# Fitting a minibinder to a transposase domain

How do you grip a protein surface that mixes exposed backbone, greasy side chains and positive charges? A binder has to satisfy the hydrogen-bonding groups and cover the hydrophobic ones without burying a charge that has no partner. That is the problem posed by this site on a transposase IS701-like DDE domain-containing protein from Nostocales.

Target sequence: MVLVDTGFGSIQFIHGVREKKFHIIAGIACTRKLLDGRSVAQLHKRGQQLYLQGLKFPVYISWYYFKRHDGKYEKRFVISTKALKASTISWWGKRRWLSSWLV

Starting minibinder, 91 residues: MLEVYILNENGELSLREYPVDESDIRNAGDFYNITLPIIVEIIREENERELEMFFRQTFSDGTIYSLFVMYVVDDDGDPTLIFDLEFFSRQ

In silico complex, binder last:
């Protein structure tokens, strides 16, 4: 199941988390735009500190590959407000949740 | 009604319910923004221990928004919220 992110709400939420003095690590849509107009899907190097459109501060951007049920791989993007290694950001991004509750 | 499941220190789940007007949740962004003050409140009530929480809102049309949240404090003492922003939607 792929969740559709409207963009505006996610940006507002990220600001809200930082206003509460928390760091945030979260997945973002591959269509998310950088200030320079590129989408995050056009990035070639993990861990860069970049501005997303609408954010007042930069984030570190990483990704991981998720194997879909059909066997194909999907690139999943993750951001962090805290300076962490790209592999650490990816590791947090792909952690399993309490997904057993959903069944 | 917004449901929040919290993983207790003994490994059991506790449920909390919050009254939320579903007309105030027009999209996933509204859902995120409604949950943030509740997340902060729960962290305070749980004495800022590390937490795993699951938020779920079911709408009358069958739409479900959900949010998994992990609160951690790293070795530097930095409080961090880790979110899974995937939501289920009705087809």
């Amino acid at each position: 199941m792929v969740l559709v992110d409207t963009g505006f709400g996610s940006i507002q939420f990220i600001h809200g988390v930082r206003e509460k003095k928390f760091h945030i690590i979260a997945g973002i849509a591959c269509t998310r735009k950088l200030l320079d107009g590129r989408s995050v899907a056009q990035l070639h190097k993990r861990g860069q500190q970049l501005y997303l459109q609408g954010l007042k501060f930069p984030v570190y951007i990483s990704w991981y590959y998720f194997k879909r049920h059909d066997g194909k791989y999907e690139k999943r993007f993750v951001i962090s407000t805290k300076a962490l290694k790209a592999s650490t950001i990816s590791w947090w991004g792909k952690r399993r949740w309490l997904s057993s509750w959903l069944v | 009604m917004l449901e929040v499941y919290i993983l207790n220190e003994n490994g059991e789940l506790s449920l909390r319910e919050y009254p939320v007007d579903e007309s105030d949740i027009r999209n996933a962004g509204d859902f995120y923004n409604i949950t943030l003050p509740i997340i902060v409140e729960i962290i305070r009530e749980e004495n800022e221990r590390e937490l795993e929480m699951f938020f779920r809102q079911t709408f009358s049309d069958g739409t479900i928004y959900s949010l998994f949240v992990m609160y951690v404090v790293d070795d530097d003492g930095d409080p961090t919220l880790i979110f899974d922003l995937e939501f289920f939607s009705r087809q």

All structures and binding effects here are computed, and none is measured.

In the starting model, the binder's fifth strand pairs with the target's strand at His23 and Ile25, while the binder's first helix lies against target Phe13, Val17 and Phe22. Each design makes two edits to the running best, which at first is the starting sequence. Edited residues always belong to the binder.

## Design 1: Leu85Glu and Phe88Tyr

Leu85Glu with Phe88Tyr is predicted to enhance affinity. In the loop after the fifth strand, Leu85 rests against target Ala26. Glu85 instead forms a salt bridge with target Arg32, hydrogen-bonds to Ser10 and the Ala29 backbone, and pairs its own backbone with Gly27. In the sixth strand, Phe88 only grazes target Leu3, whereas Tyr88 meets Thr6.

A carboxylate plausibly suits this polar corner, but the whole binder also shifts, so neither edit can take sole credit. Both carry forward.

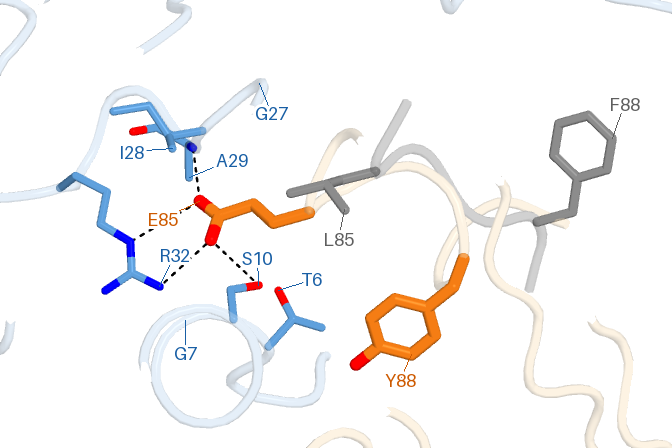
Leu85Glu and Phe88Tyr near target Thr6, Ser10 and Arg32, with old side chains gray, new ones orange and target residues blue. The close-ups each come from a single predicted structure, whose polar contacts are dashed; the discussion ignores those that don't recur across predictions.

## Design 2: Tyr32Leu and Thr80Ile

Tyr32Leu with Thr80Ile likely favors complex formation. In the first helix, Leu32 keeps the tyrosine's contact with target Phe13 but gives up Gly9 and Ser10. In the fifth strand, Ile80 lies against target His23 and Ile25, as threonine does, though without touching Ile24.

No contact is added, so any benefit may come from exchanging hydroxyl-bearing side chains for pure hydrocarbon, which is easier to bury. This becomes the running best.

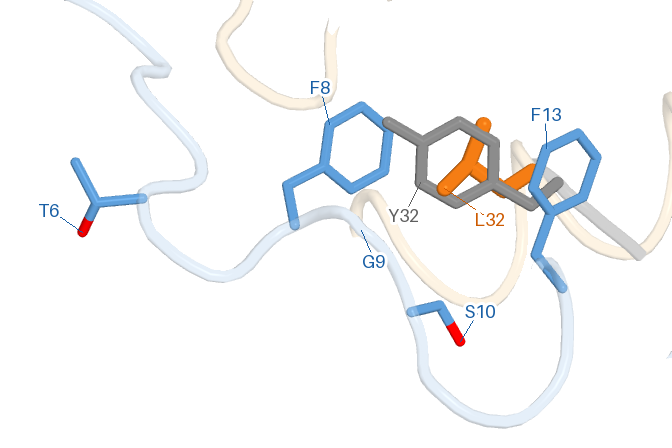
Tyr32Leu beside target Gly9, Ser10 and Phe13.

## Design 3: Leu32Tyr and Glu85Leu

My read on Leu32Tyr with Glu85Leu: probably no real difference in predicted affinity. Both restore starting residues. Tyr32 still touches target Phe13, while Leu85 exchanges the glutamate's polar network for hydrophobic contact with target Phe13 and Ala26, and the binder shifts again.

Apparently that attractive salt bridge is not indispensable. The running best keeps Leu32 and Glu85.

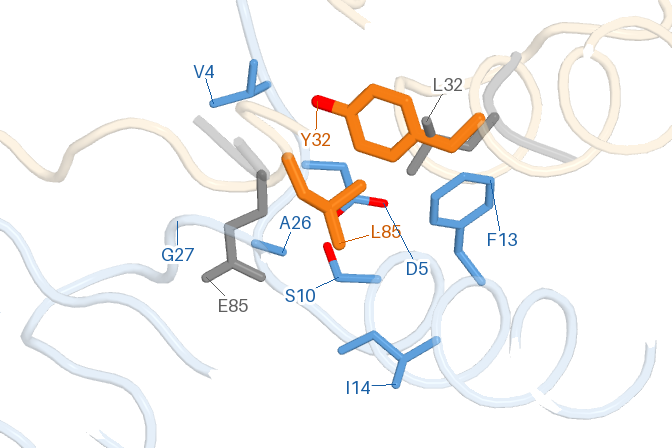
Glu85Leu and Leu32Tyr near target Ser10, Phe13 and Ala26.

## Design 4: Glu52Gly and Ile82Val

Introduced into the running best, Glu52Gly and Ile82Val produce no net change in predicted binding. Glycine removes the third strand's hydrogen bonds to target Ser99 and Trp101, which suggests they contribute little. Val82, one carbon smaller than isoleucine, still reaches target Ile25 and Trp92. Neither edit is kept.

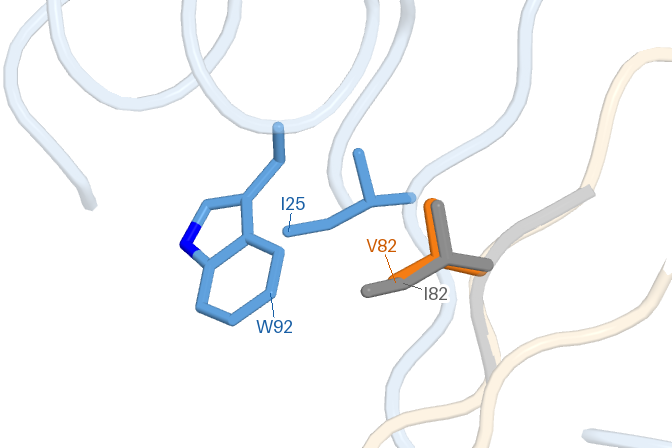
Ile82Val beside target Ile25 and Trp92.

## Design 5: Ile43Val and Gln91Asn

The Ile43Val and Gln91Asn variant is affinity-neutral in the model. Valine preserves the first helix's contact with target Phe22. At the binder's tail, Gln91 brushes target Leu3 and Asn91 brushes Met1, so little is at stake there. The running best stands.

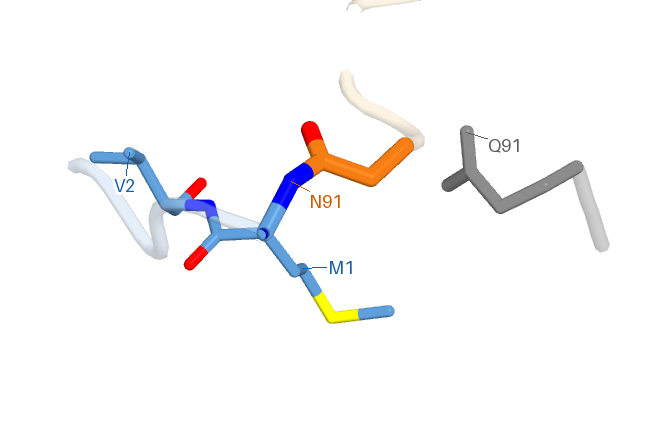
Gln91Asn near target Met1 and Val2, with the old binder laid onto the new pose.

## Design 6: Leu7Asp and Leu36Phe

Leu7Asp with Leu36Phe is predicted to strongly disfavor complex formation. Aspartate removes the first strand's hydrophobic contact with target Trp101. In the helix, Phe36 retains leucine's contacts with target Phe13, Gly16 and Val17 and extends to Lys20, which binder Val40 no longer touches.

The larger ring may crowd the meeting helices, or the new charge may unsettle the binder's sheet. The pair cannot separate these explanations, and both edits are dropped.

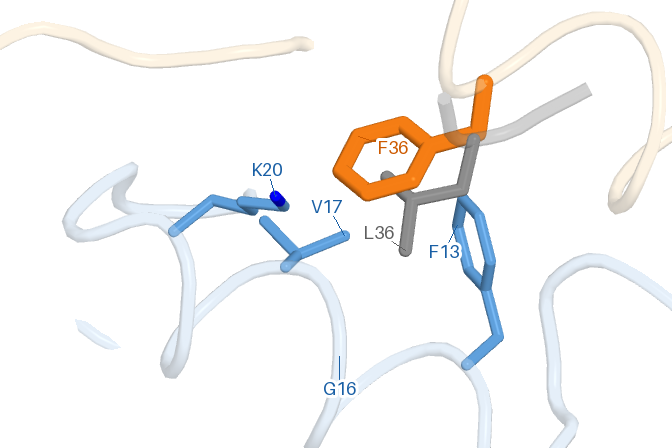
Leu36Phe against target Phe13, Gly16, Val17 and Lys20.

## Design 7: Phe83Leu and Phe87Tyr

For Phe83Leu with Phe87Tyr, I read the prediction as essentially unchanged affinity. In the fifth strand, Leu83 still touches target Phe13, Ile24 and Ala26, though it loses Ile14 and the backbone bond to Gly27. Loop residue 87 goes from contacting target Asp5 to skimming Thr6.

A sizeable aliphatic side chain seems able to stand in for the ring at 83. Neither edit carries forward.

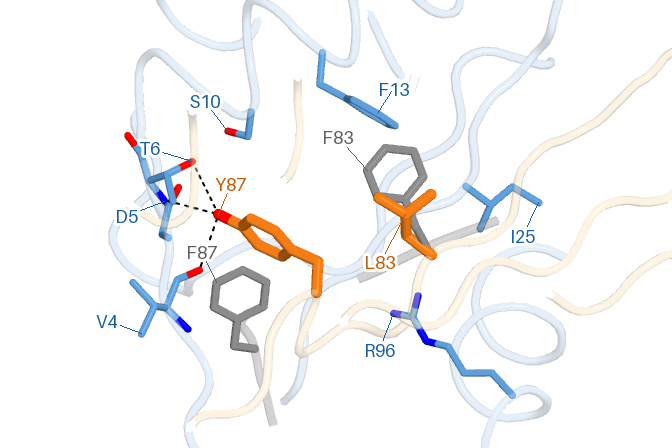
Phe83Leu and Phe87Tyr near target Asp5, Thr6, Phe13 and Ile25.

## Design 8: Asp21Pro and Pro79Arg

Adding Asp21Pro and Pro79Arg produces a predicted gain in binding. Loop position 21 has no stable target contact as either residue. In the fifth strand, Arg79 preserves proline's contact with target Phe22 and backbone pairing with His23, and adds a hydrogen bond to the Lys20 backbone. Binder Leu32 and Asn33 also pick up contacts.

The new bond may help, as may removing proline from a strand or stiffening a loop with one. This is the new running best.

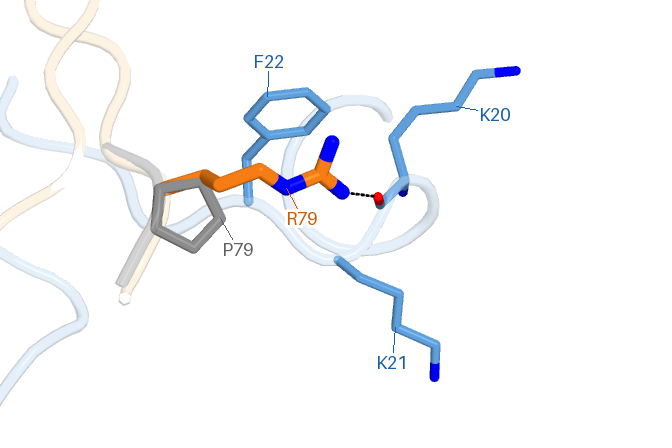
Pro79Arg beside target Lys20, Lys21 and Phe22.

## Design 9: Arg79Ile and Tyr88Ala

Arg79Ile with Tyr88Ala comes out affinity-neutral in the prediction. Ile79 loses the bond to target Lys20 but keeps the Phe22 contact and strand pairing. Tyr88, by now touching target Met1, Leu3 and Trp97, shrinks to an alanine that reaches only Met1.

Neither the arginine's hydrogen bond nor the tyrosine's ring looks essential, though both stay in the running best.

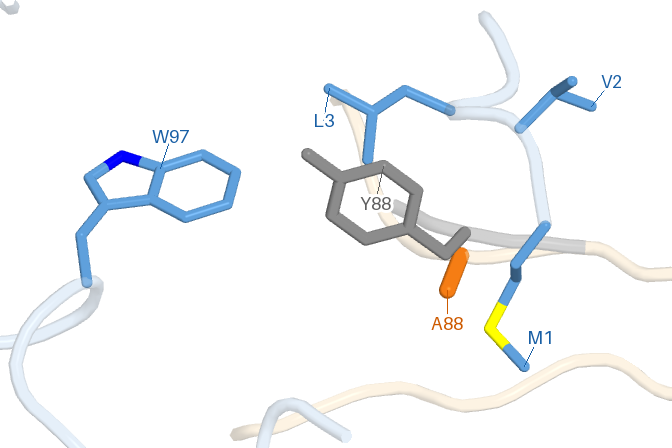
Tyr88Ala near target Met1, Leu3 and Trp97.

## Design 10: Val72Lys and Arg90Lys

Val72Lys with Arg90Lys likely leaves complex formation unaffected. In the fourth strand, Lys72 touches target Trp92 as valine does, perhaps because its hydrocarbon stem can meet the ring while the charge stays in water. Lys90 sits against target Met1, which arginine only grazes. Neither is retained.

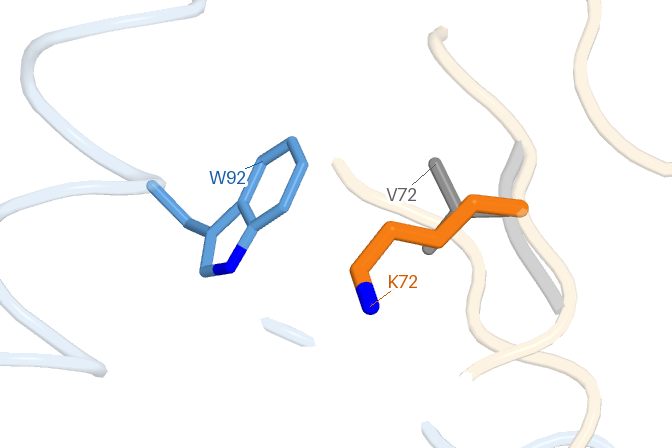
Val72Lys beside target Trp92.

## Design 11: Arg79Trp and Glu86Phe

My read on Arg79Trp with Glu86Phe: probably a loss in predicted affinity. Trp79 keeps the contacts with target Phe22 and His23 but loses the Lys20 bond, as Ile79 does without evident cost. In the loop, Phe86 adds target Asp5 to glutamate's contacts with Leu3 and Ala29, and binder Asp84 loses its salt bridge to target Arg76.

Extra bulk or the disturbed charge pairing could be responsible. Both edits are discarded.

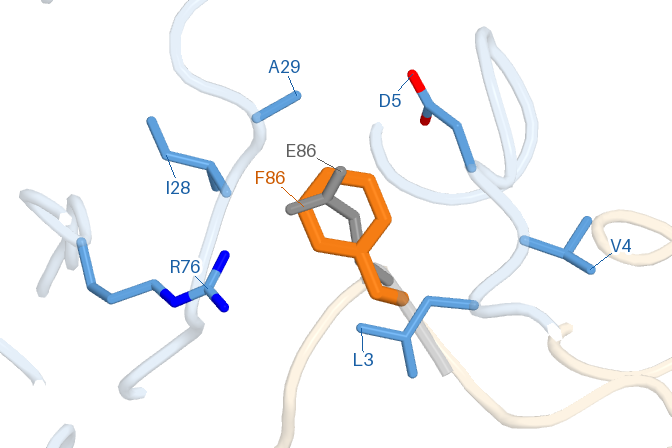
Glu86Phe near target Leu3, Asp5, Ala29 and Arg76.

## Design 12: Ile38Tyr and Tyr88Ile

Placed in the running best, Ile38Tyr and Tyr88Ile yield no net change in computed binding. Helix position 38 makes no lasting target contact before or after. Ile88 lets go of target Met1, Leu3 and Trp97, while binder Phe87 finds target Arg76 and Arg96, possibly compensating. The running best is unchanged.

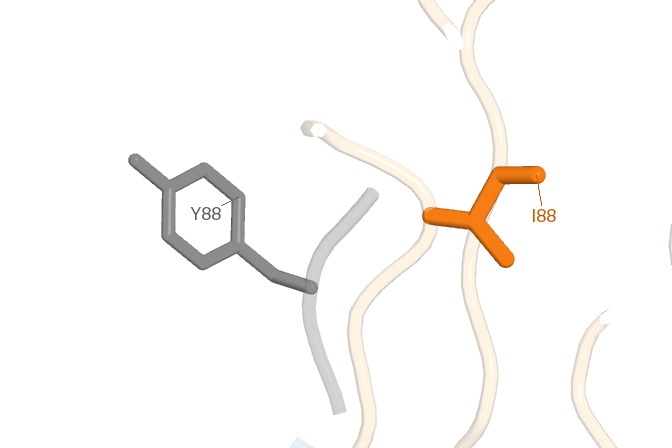
Tyr88Ile, with the old binder laid onto the new pose and no target residue close enough to draw.

## Design 13: Ile80Asn and Ile82Met

The Ile80Asn and Ile82Met variant is predicted to reduce affinity. Ile80 covers target His23, Ile24 and Ile25, whereas Asn80 makes only glancing contact with His23, Ile25 and Lys82. Met82 retains isoleucine's contacts with target Ile25 and Trp92.

Position 80 is the likelier culprit, since asparagine offers little hydrophobic surface and is a poorer strand former. Neither edit is kept.

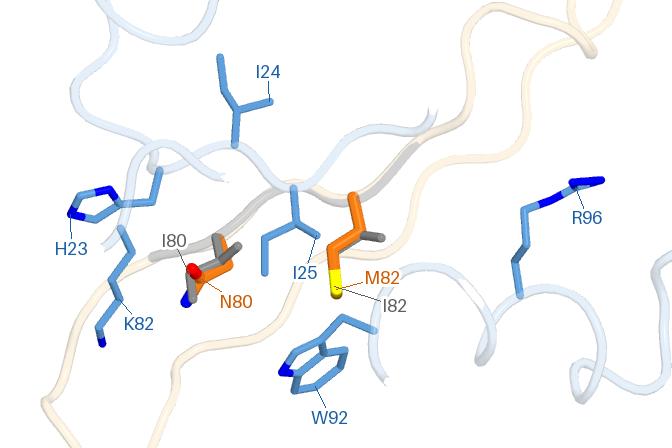
Ile80Asn and Ile82Met near target His23, Ile24, Ile25 and Trp92.

## Design 14: Phe83Ala and Arg90Ile

Phe83Ala with Arg90Ile likely disfavors complex formation. Ala83 preserves the backbone bonds to target Ile25 and Gly27 and touches Phe8, but abandons Phe13, Ile14, Ile24 and Ala26. Ile90 loses only a faint contact with target Met1.

With leucine tolerated at 83, the natural inference is that this pocket needs hydrophobic volume that alanine cannot supply. The running best stands.

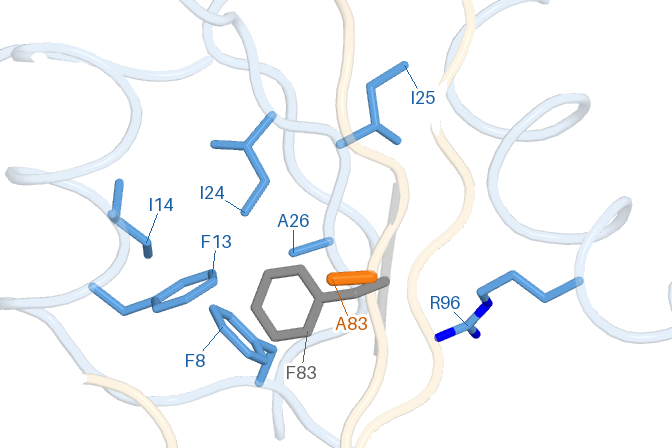
Phe83Ala among target Phe8, Phe13, Ile14, Ile24 and Ala26.

## Design 15: Tyr65Met and Tyr88Ile

For Tyr65Met with Tyr88Ile, the prediction reads as no real difference in affinity. In the fourth strand, Met65 gives up a marginal contact with target Val4. Ile88 again loses the tyrosine's partners and only brushes target Val4 and Thr6, while binder Phe87 gains target Arg96 and Trp97. This edge seems adaptable, and neither edit carries forward.

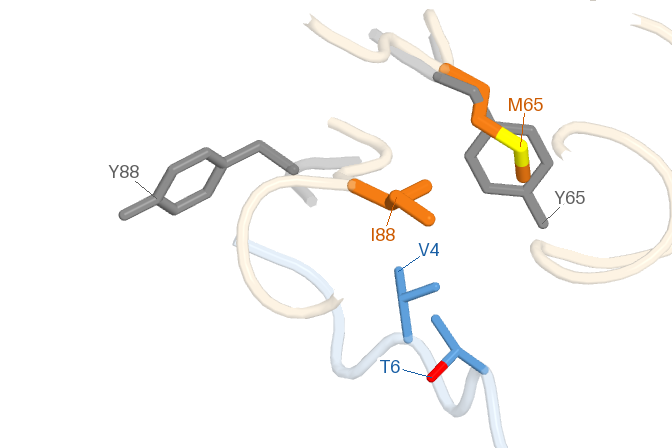
Tyr88Ile and Tyr65Met near target Val4 and Thr6, with the old binder laid onto the new pose.

## Design 16: Asp78Ser and Ile80Ala

Introduced together, Asp78Ser and Ile80Ala produce a large loss in predicted binding. At the start of the fifth strand, Ser78 replaces a salt bridge to target Lys82 with a hydrogen bond and loses contact with His23. Ala80 reaches target His23 but no longer Ile24 or Ile25.

Weakening charge pairing and hydrophobic cover on the same stretch probably explains the drop, though their shares are unknown. Both edits are dropped.

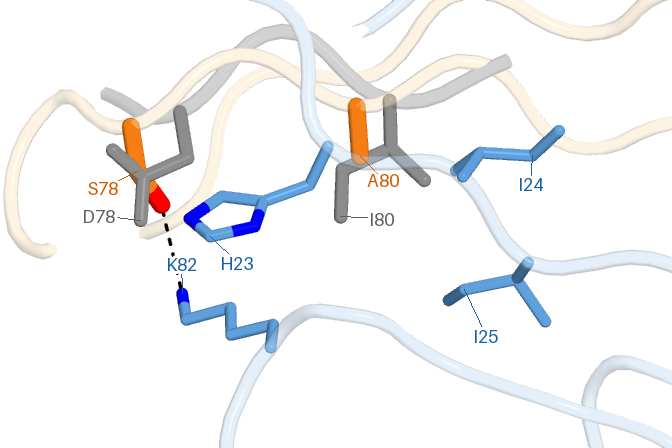
Ile80Ala and Asp78Ser near target His23, Ile24, Ile25 and Lys82.

## Design 17: Ile39Tyr and Ser89Thr

Ile39Tyr with Ser89Thr is affinity-reducing in the model. In the helix, Tyr39 still touches target Phe13. In the sixth strand, Thr89 keeps the backbone bond to target Val2 and adds contact with Val4.

These local contacts do not explain the loss. Elsewhere, binder Phe83 loses target Ile14 and binder Asp84 loses its Arg76 salt bridge, hinting at a wider disturbance. Neither edit is kept.

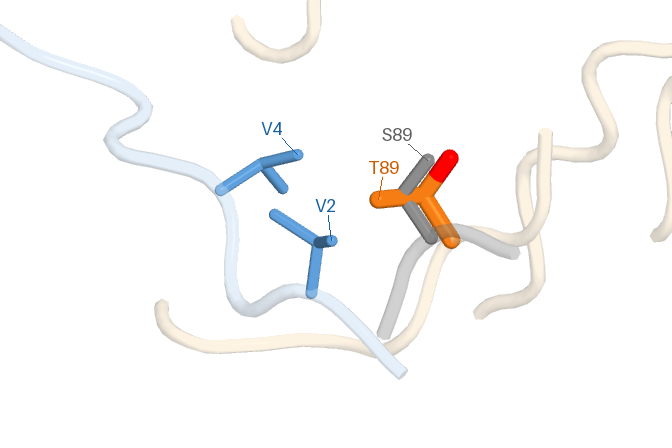
Ser89Thr beside target Val2 and Val4.

## What this target wants from a binder

The overall best is design 8, carrying Asp21Pro, Tyr32Leu, Pro79Arg, Thr80Ile, Leu85Glu and Phe88Tyr. Its interface is confidently modelled, and its predicted binding is far better than the starting design's.

Final sequence: MLEVYILNENGELSLREYPVPESDIRNAGDFLNITLPIIVEIIREENERELEMFFRQTFSDGTIYSLFVMYVVDDDGDRILIFDEEFYSRQ

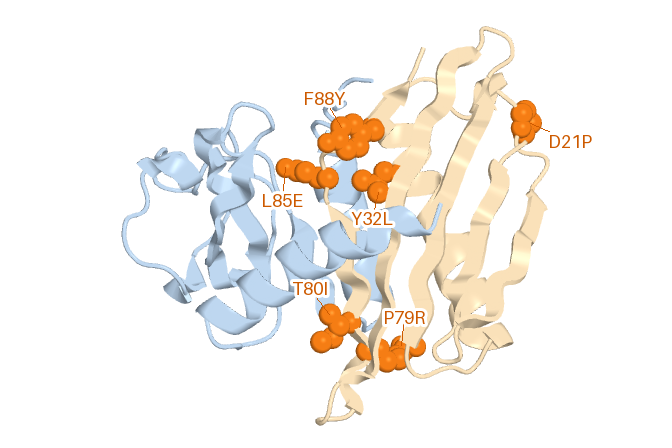
The final complex, with the target pale blue, the binder pale orange and side chains that differ from the start shown as orange spheres.

The predictions favor a binder that extends the target's sheet, pairing binder residues 79 to 85 with target His23, Ile25 and Gly27. Along that stretch they favor isoleucine at 80 and a substantial hydrophobe at 83, either phenylalanine or leucine, with Leu81 and Ile82 completing the cover. Binder Asp74, Asp76 and Asp78 pair with target Lys82, and binder Asp84 with target Arg76 and Arg96.

On the helix, the favored design lays aliphatic side chains at 32, 36, 39 and 43 across target Phe13, Gly16 and Phe22. Binder positions 72, 85, 88 and 91 appear more forgiving.

Because edits come in pairs, the warnings are inferences. The predictions argue against alanine or asparagine at 80, alanine at 83, and losing the charge at 78 or the leucine at 7. They also counsel caution with new aromatic rings at 36, 39, 79 and 86, which keep or even add contacts yet appear only in designs predicted to bind more weakly.